The target was the alpha subunit of ribonucleotide reductase from Alteromonadales, or possibly a single domain of it.

Target sequence: MSKFQELLTMSRYQPEPVKLLMLFTKANVESASNDVNKGFIEPVMCVDKLPNELSDYEALCKEADVINPDWDLVFLTSINADVDSSIIDKSMKSMVSDVQTGKNTSMYVVLDRQDNLVELVGS

The site took in the target's N-terminal helix and the loop after it, a neighboring hydrophobic surface, and exposed strand edges. The starting design, an 81-residue minibinder, laid its central strands against the helix and hydrophobic surface, while its last strand paired with target strands on both sides.

Starting binder sequence: MKKAKTLEEAREALLELADEEEFLSVMPPLGEKDGDFYFIALRKSGSLVLVRYDSEDNEFVIVAEADDDDEEPFKRFRFLQ

All structures and shifts in binding described here were computed, not measured. Each candidate was made by changing the incumbent, the best design up to that point. Residues belong to the binder unless identified as the target's.

## Candidate 1: positions 25, 27 and 68

After Ser25Arg/Met27Arg/Asp68Val, predicted affinity was far lower. Ser25 had hydrogen-bonded to the backbone of target Tyr108, Met27 had nestled among target Leu7, Leu76, Thr77 and Val109, and Asp68 had formed a salt bridge with target Lys3. The variant could not be placed reliably. Putting a charge into Met27's largely nonpolar surroundings was a plausible cause, but no change was tested alone.

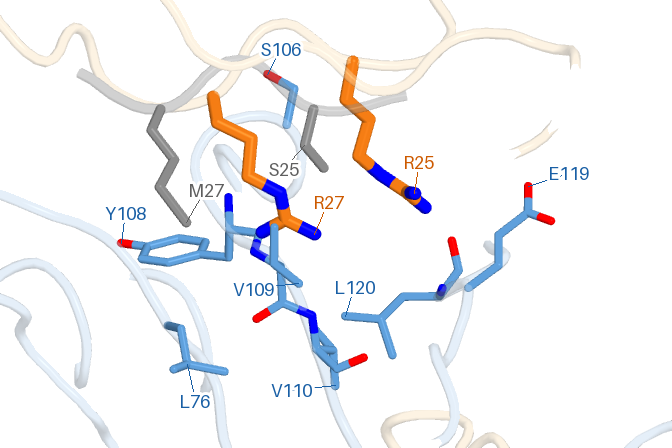
Met27Arg and Ser25Arg laid onto the incumbent's pose, with old side chains gray, new ones orange, and target residues including Leu76, Tyr108 and Val109 blue. The close-ups each come from a single predicted structure, whose polar contacts are dashed; only those that persist from model to model count as bonds in the text.

## Candidate 2: position 25

With Ser25Ala in place, predicted binding was about the same as for the incumbent, which was kept. Alanine in this first-strand position still touched target Ser106 but could not hydrogen-bond to target Tyr108. That bond appeared dispensable, although a new backbone bond between Arg76 and target Asn37 may have compensated.

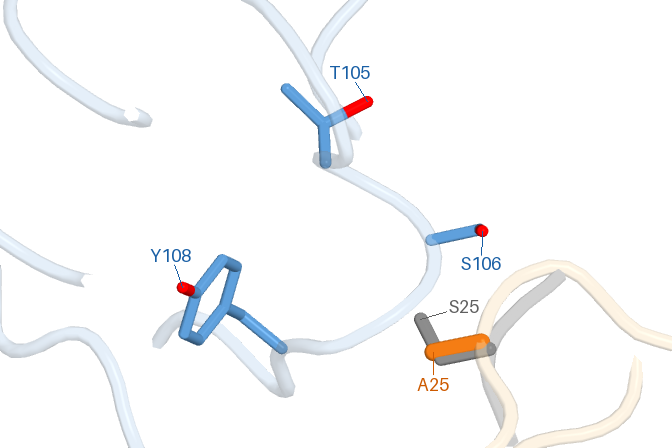
Ser25Ala beside target Thr105, Ser106 and Tyr108.

## Candidate 3: position 66

Ala66Asn had no appreciable effect on predicted binding and was not retained. The loop residue kept its contact with target Glu6 and added a hydrogen bond to it. Such bonds often yield little, because both partners must give up bonds to water.

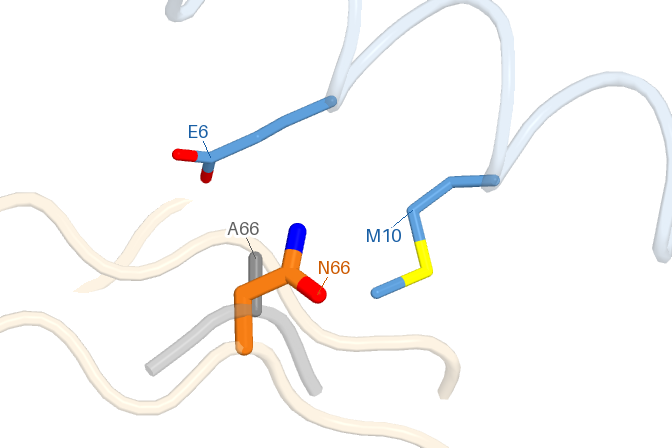
Ala66Asn near target Glu6 and Met10.

## Candidate 4: position 78

Of the incumbent and the Arg78Glu variant, the better predicted binder was the variant, which became the new incumbent. Both residues, in the last strand, made backbone hydrogen bonds with target Asn37 and Gly39 and lay against target Lys38 and Val121. Replacing a positive charge with a negative one beside that lysine probably helped, though no salt bridge appeared. Nearby, Arg76 gained a backbone bond with target Asn37, and Phe77 reached target Phe40.

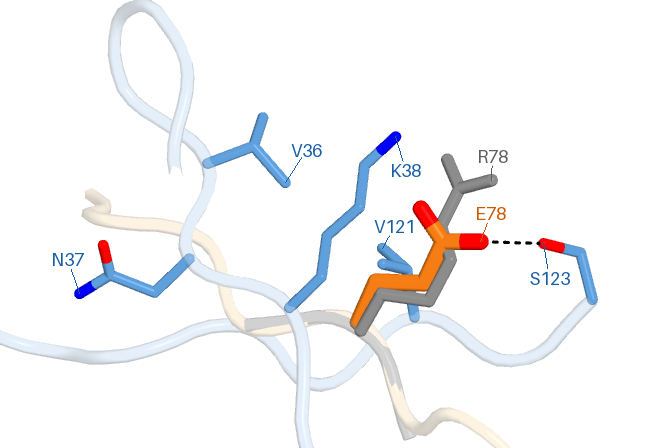
Arg78Glu among target Asn37, Lys38 and Val121.

## Candidate 5: position 38

The next change was Tyr38Thr, and the result was predicted to bind about as tightly as the incumbent. Tyrosine, on the third strand, had rested on target Pro15, whereas threonine made no lasting contact. With other contacts both lost and gained, the ring seemed inessential, but the incumbent stayed.

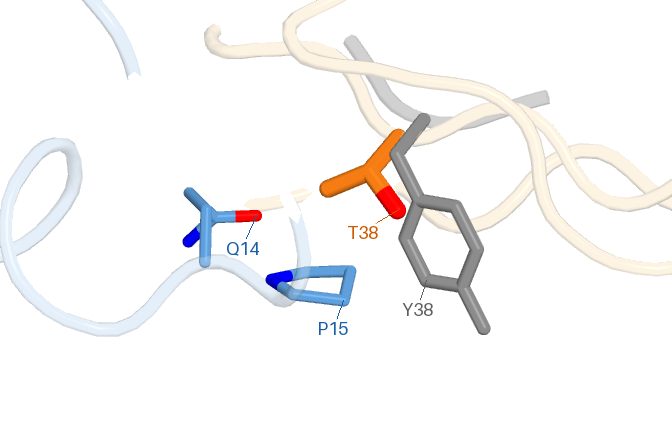
Tyr38Thr beside target Gln14 and Pro15.

## Candidate 6: positions 24, 74 and 80

As a result of Leu24Glu/Phe74Met/Leu80Phe, predicted affinity was lost, and the set was dropped. Met74 and Phe80 touched the same target residues as their predecessors. Position 24 still lay against target Glu119, but now brought a negative charge close to it. Repulsion was the likeliest explanation, though the other changes could have contributed.

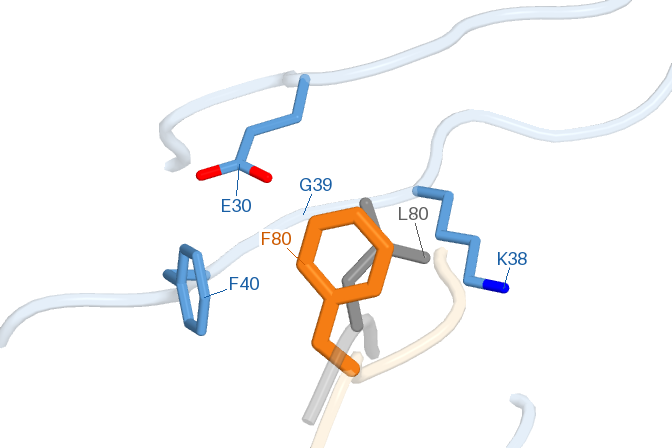
Leu80Phe against target Glu30, Lys38, Gly39 and Phe40.

## Candidate 7: position 77

After Phe77Lys, computed affinity was far lower, so phenylalanine stayed. Its ring had filled a pocket lined by target Ala27, Asn37, Gly39, Phe40, Ile41 and Leu120. Lysine kept the backbone bonds with target Glu119 and Val121 but leaned only on target Val118, and its neighbors lost their backbone bonds with target Asn37. A flexible, charged chain apparently could not replace the ring that steadied this strand.

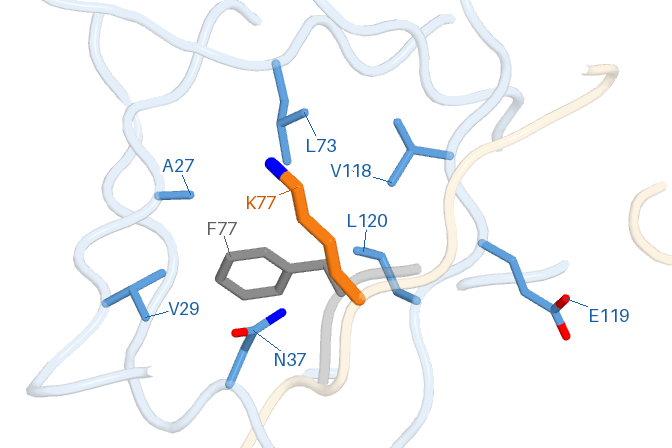
Phe77Lys with target Ala27, Asn37, Val118 and Leu120.

## Candidate 8: position 42

With Leu42Glu in place, predicted binding was much weaker than for the incumbent, and the change was discarded. Leu42, on the third strand, had covered target Val109 and Leu117. No dependable bound arrangement emerged for the variant, consistent with the high cost of burying a carboxylate against hydrocarbon side chains.

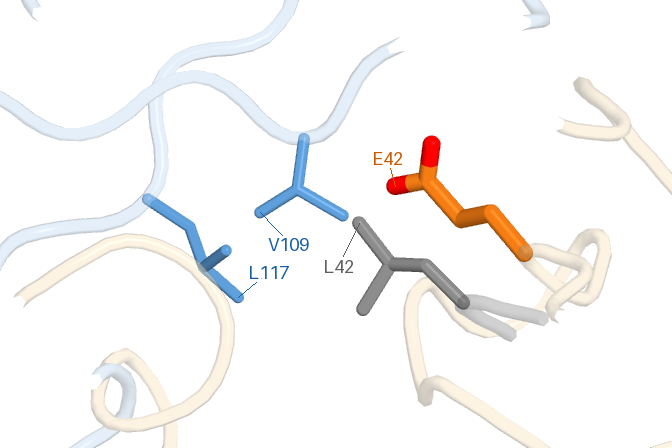
Leu42Glu laid onto the incumbent's pose beside target Val109 and Leu117.

## Candidate 9: position 25

Ser25Leu weakened predicted binding and was not kept. Leucine reached target Val109 but gave up the bond to target Tyr108, while Leu42 lost contact with target Val109 and Arg11 lost a hydrogen bond to target Ser106. Since alanine had shed the same Tyr108 bond harmlessly, crowding by the larger side chain seemed the better explanation.

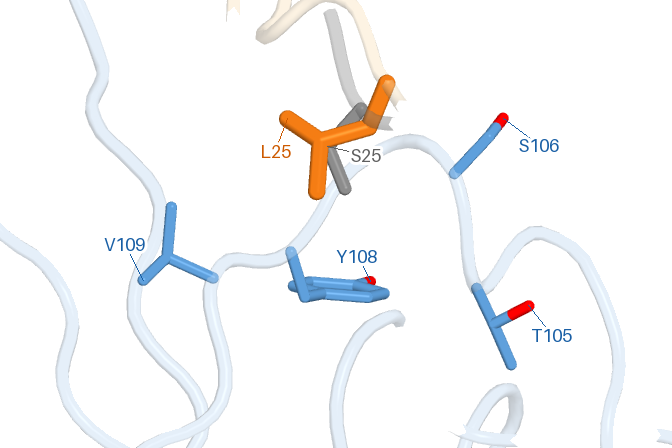
Ser25Leu near target Ser106, Tyr108 and Val109.

## Candidate 10: positions 25 and 33

Between the incumbent and the Ser25Tyr/Lys33Met variant, the predictions favored the incumbent by a wide margin. Tyrosine traded the hydrogen bond to target Tyr108 for one to the backbone of target Leu120, and neighboring Leu24 came away from target Glu119. Met33 only grazed target Pro15, where lysine had rested. Bulk at position 25 was again a suspect, although the two effects could not be separated.

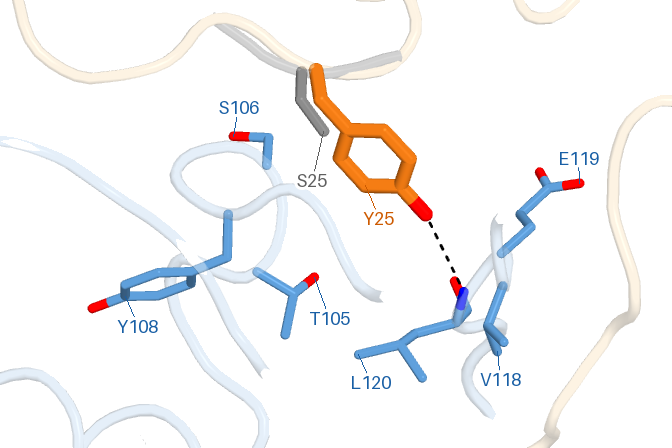
Ser25Tyr with target Thr105, Ser106, Tyr108 and Leu120.

## Candidate 11: position 26

Val26Asp came next, and the result was predicted to be a far looser binder than the incumbent, which stayed. Valine's contact had been a backbone hydrogen bond with target Ser106, which aspartate could in principle also make, so contacts did not explain the loss. The variant's placement was uncertain; aspartate, a poor strand former, may have unsettled the first strand.

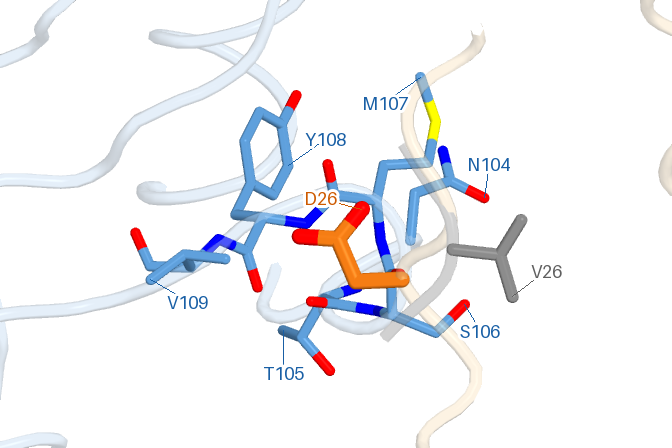
Val26Asp laid onto the incumbent's pose near target Ser106, Met107 and Tyr108.

## Candidate 12: position 30

As a result of Leu30Ala, predicted affinity was gained, and the change was carried forward. Leucine, on the second strand, had touched target Gln14, Val18, Ser78 and Ile79. Alanine kept only the contact with target Val18 and the backbone hydrogen bond to target Asn80, while the backbone of Pro28 gained a bond to target Ser78. The smaller residue may have let this segment settle more comfortably.

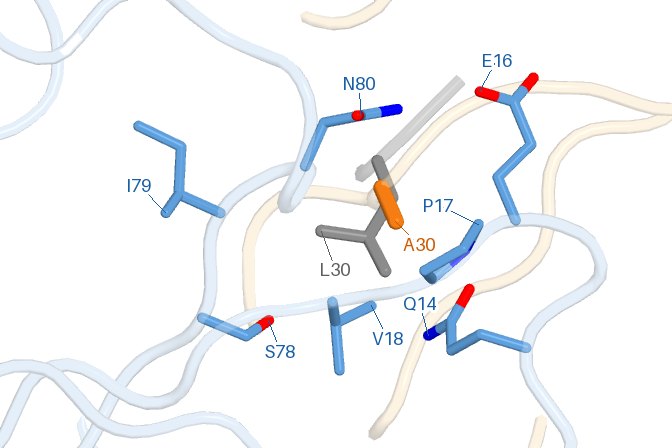
Leu30Ala among target Gln14, Val18, Ser78, Ile79 and Asn80.

## Candidate 13: positions 31, 48 and 78

After Gly31Leu/Leu48Phe/Glu78Pro, modelled affinity was lower, and the incumbent stood. Leu31 spread over the target's loop from Gln14 to Glu16, which glycine had hardly reached, and Phe48 added target Lys3, Val109 and Leu117. However, Ala30 lost its hold on target Val18 and Asn80. Pro78, lacking an amide hydrogen, lost the backbone bond with target Asn37, as well as glutamate's side-chain contacts. Either disruption could have outweighed the added packing.

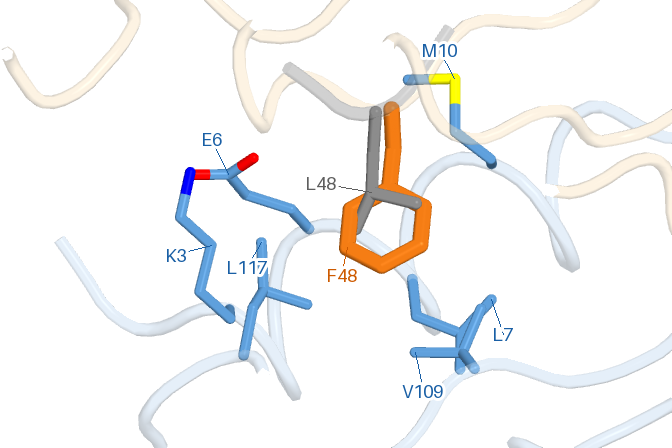
Leu48Phe with target Lys3, Glu6, Leu7, Val109 and Leu117.

## Candidate 14: positions 25, 31 and 79

With Ser25Thr/Gly31Ala/Phe79Tyr in place, predicted binding was stronger, and all three changes entered the incumbent. Threonine, compact and well suited to strands, preserved the bond to target Tyr108 while fitting against the target from Ser106 to Val109. Ala31 met target Gln14, Pro15 and Glu16 without dislodging Ala30. Tyr79 kept the ring contacts with target Ile41, Gly102 and Leu120 and added a hydrogen bond to the backbone of target Val99. This candidate alone could not apportion the credit.

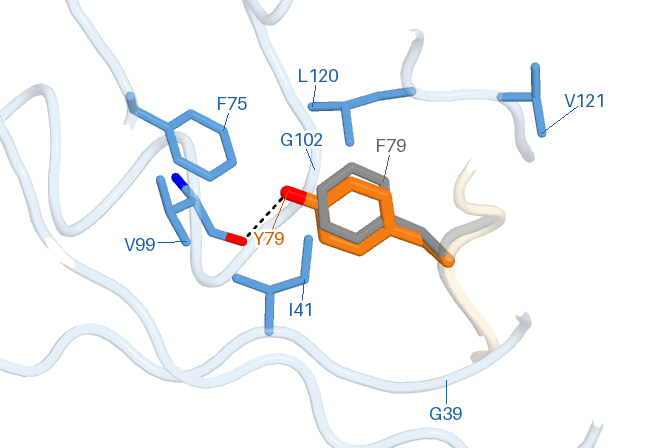
Phe79Tyr among target Ile41, Val99, Gly102 and Leu120.

## Candidate 15: position 80

Leu80Lys left predicted binding essentially unchanged and was not adopted. In the binder's tail, lysine kept the backbone bond with target Gly39, lost contact with target Phe40 and formed a salt bridge with target Glu30. The attraction may only have repaid the costs of desolvation and lost packing.

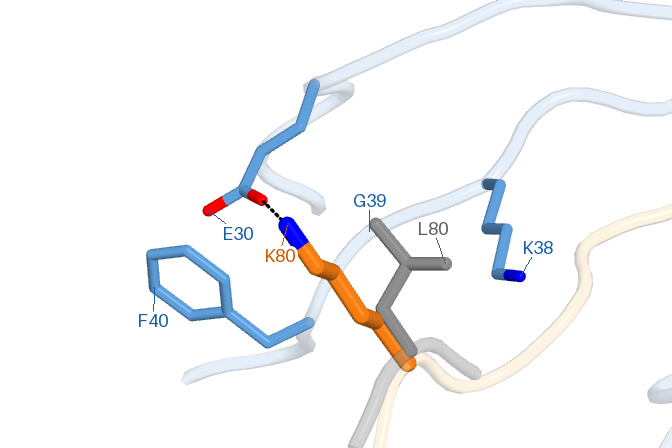
Leu80Lys beside target Glu30, Lys38, Gly39 and Phe40.

## Candidate 16: position 79

Of the incumbent and the Tyr79Phe variant, neither was predicted to bind better, so tyrosine remained. The reversion removed the hydrogen bond to target Val99 but preserved the ring's packing and added target Thr105. The hydroxyl therefore seemed to matter little, pointing to Ser25Thr, Gly31Ala or both as the source of candidate 14's gain.

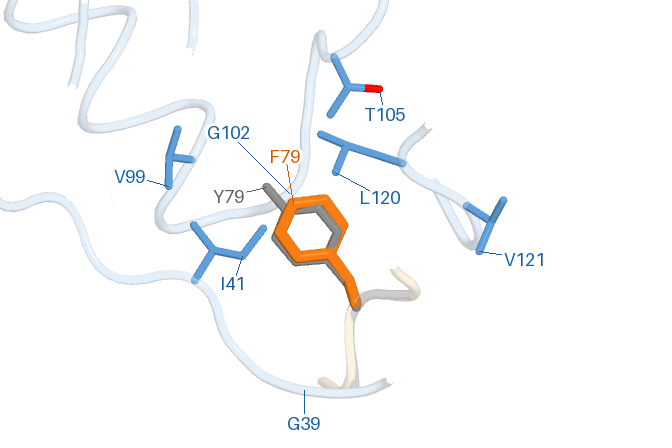
Tyr79Phe with target Ile41, Val99, Thr105 and Leu120.

## Candidate 17: position 77

The change evaluated here was Phe77Leu, and it gave a looser predicted binder than the incumbent, which was kept. Leucine preserved its backbone pairing but, of the pocket residues, touched only target Leu120. Glu78 also lost its backbone bonds with target Asn37 and Gly39. Taken with the lysine result, this suggested that the pocket needed the ring's size and shape as well as hydrophobicity.

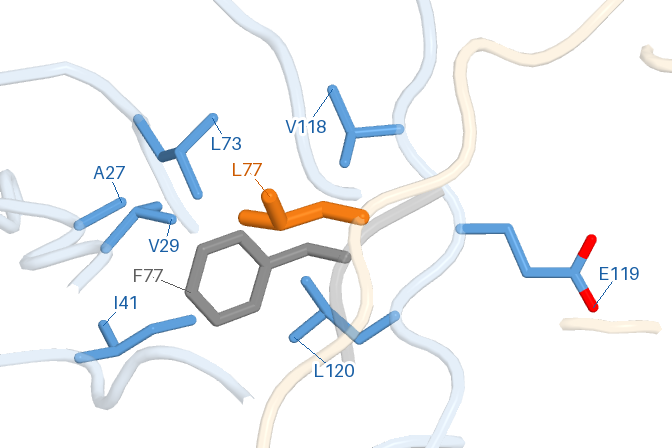
Phe77Leu among target Ala27, Val29, Ile41 and Leu120.

## Candidate 18: positions 48 and 81

As a result of Leu48Phe/Gln81Asn, predicted affinity rose, and the variant became the incumbent. On the fourth strand, leucine had touched target Glu6 and Leu7; phenylalanine also reached target Lys3, Val109 and Leu117, spanning helix and hydrophobic surface. Gln81 had made no stable contact, whereas Asn81 lay on target Phe40 and hydrogen-bonded to the backbones of target Ile41 and Val99. Either change could have helped. Phe48 had made the same contacts in the weaker candidate 13, but was never tested alone.

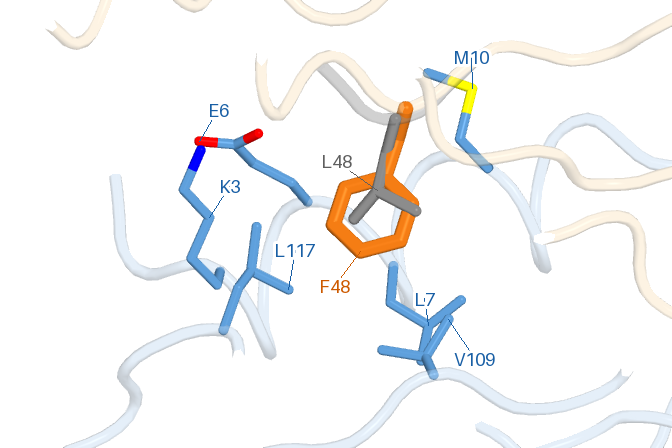
Leu48Phe beside target Lys3, Leu7, Val109 and Leu117.

## Candidate 19: position 80

After Leu80Lys was made in this new background, predicted affinity was about the same, and leucine stayed. Lysine again formed a salt bridge with target Glu30, this time keeping leucine's contact with target Phe40. Glu78 gained a salt bridge with target Lys38, while Phe77 lost touch with target Leu120. As before, added charge pairing brought no evident net benefit.

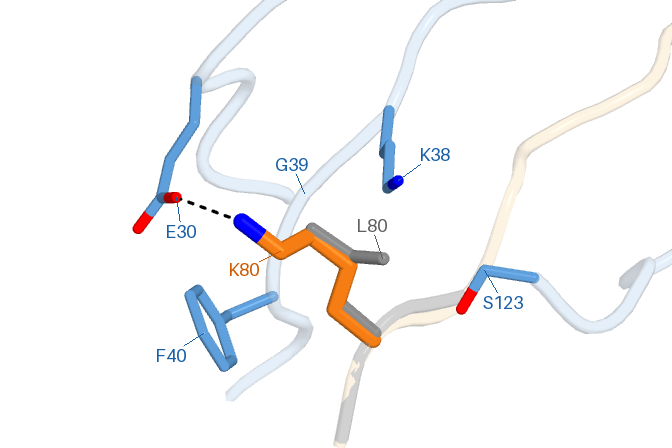
Leu80Lys near target Glu30, Lys38, Phe40 and Ser123.

## The resulting design

The best design overall was candidate 18, predicted to bind far better than the start, with a confidently modelled interface. It carried Ser25Thr/Leu30Ala/Gly31Ala/Leu48Phe/Arg78Glu/Phe79Tyr/Gln81Asn.

Final binder sequence: MKKAKTLEEAREALLELADEEEFLTVMPPAAEKDGDFYFIALRKSGSFVLVRYDSEDNEFVIVAEADDDDEEPFKRFEYLN

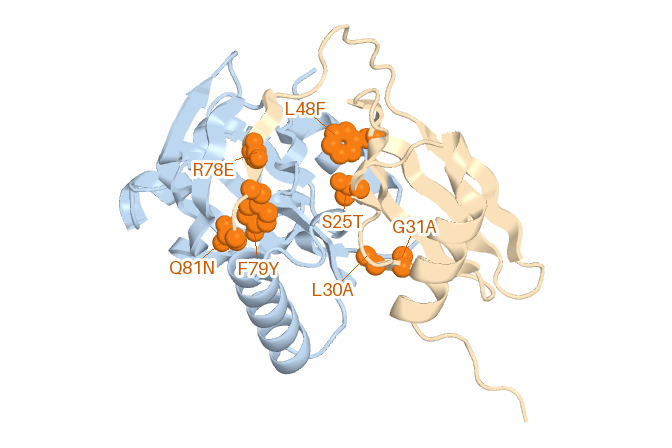
The whole final complex, with the target pale blue, the binder pale orange, and side chains that differ from the start as orange spheres.

## What this target wants from a binder

The predictions favored a last strand whose backbone paired with target Asn37 and Gly39 on one side and target Leu117, Glu119 and Val121 on the other. Phenylalanine at 77 anchored it, glutamate outperformed arginine at 78, and either phenylalanine or tyrosine served at 79. They also favored nonpolar cover for target Leu7, Val109 and Leu117, supplied by Met27, Leu42 and Phe48, though the gain with Phe48 came jointly with Asn81. Compact residues suited the first two strands: serine, alanine or threonine at 25, valine at 26, and alanine at 30 and possibly 31.

The predictions disfavored bulk at 25, aspartate at 26, glutamate at 42 and loss of the ring at 77. Arginine at 27, glutamate at 24 and proline at 78 were suspect, but only from combined changes. Extra hydrogen bonds or salt bridges at 66, 79 and 80 made little predicted difference, so close fit and intact backbone pairing appeared to be better guides than added contacts.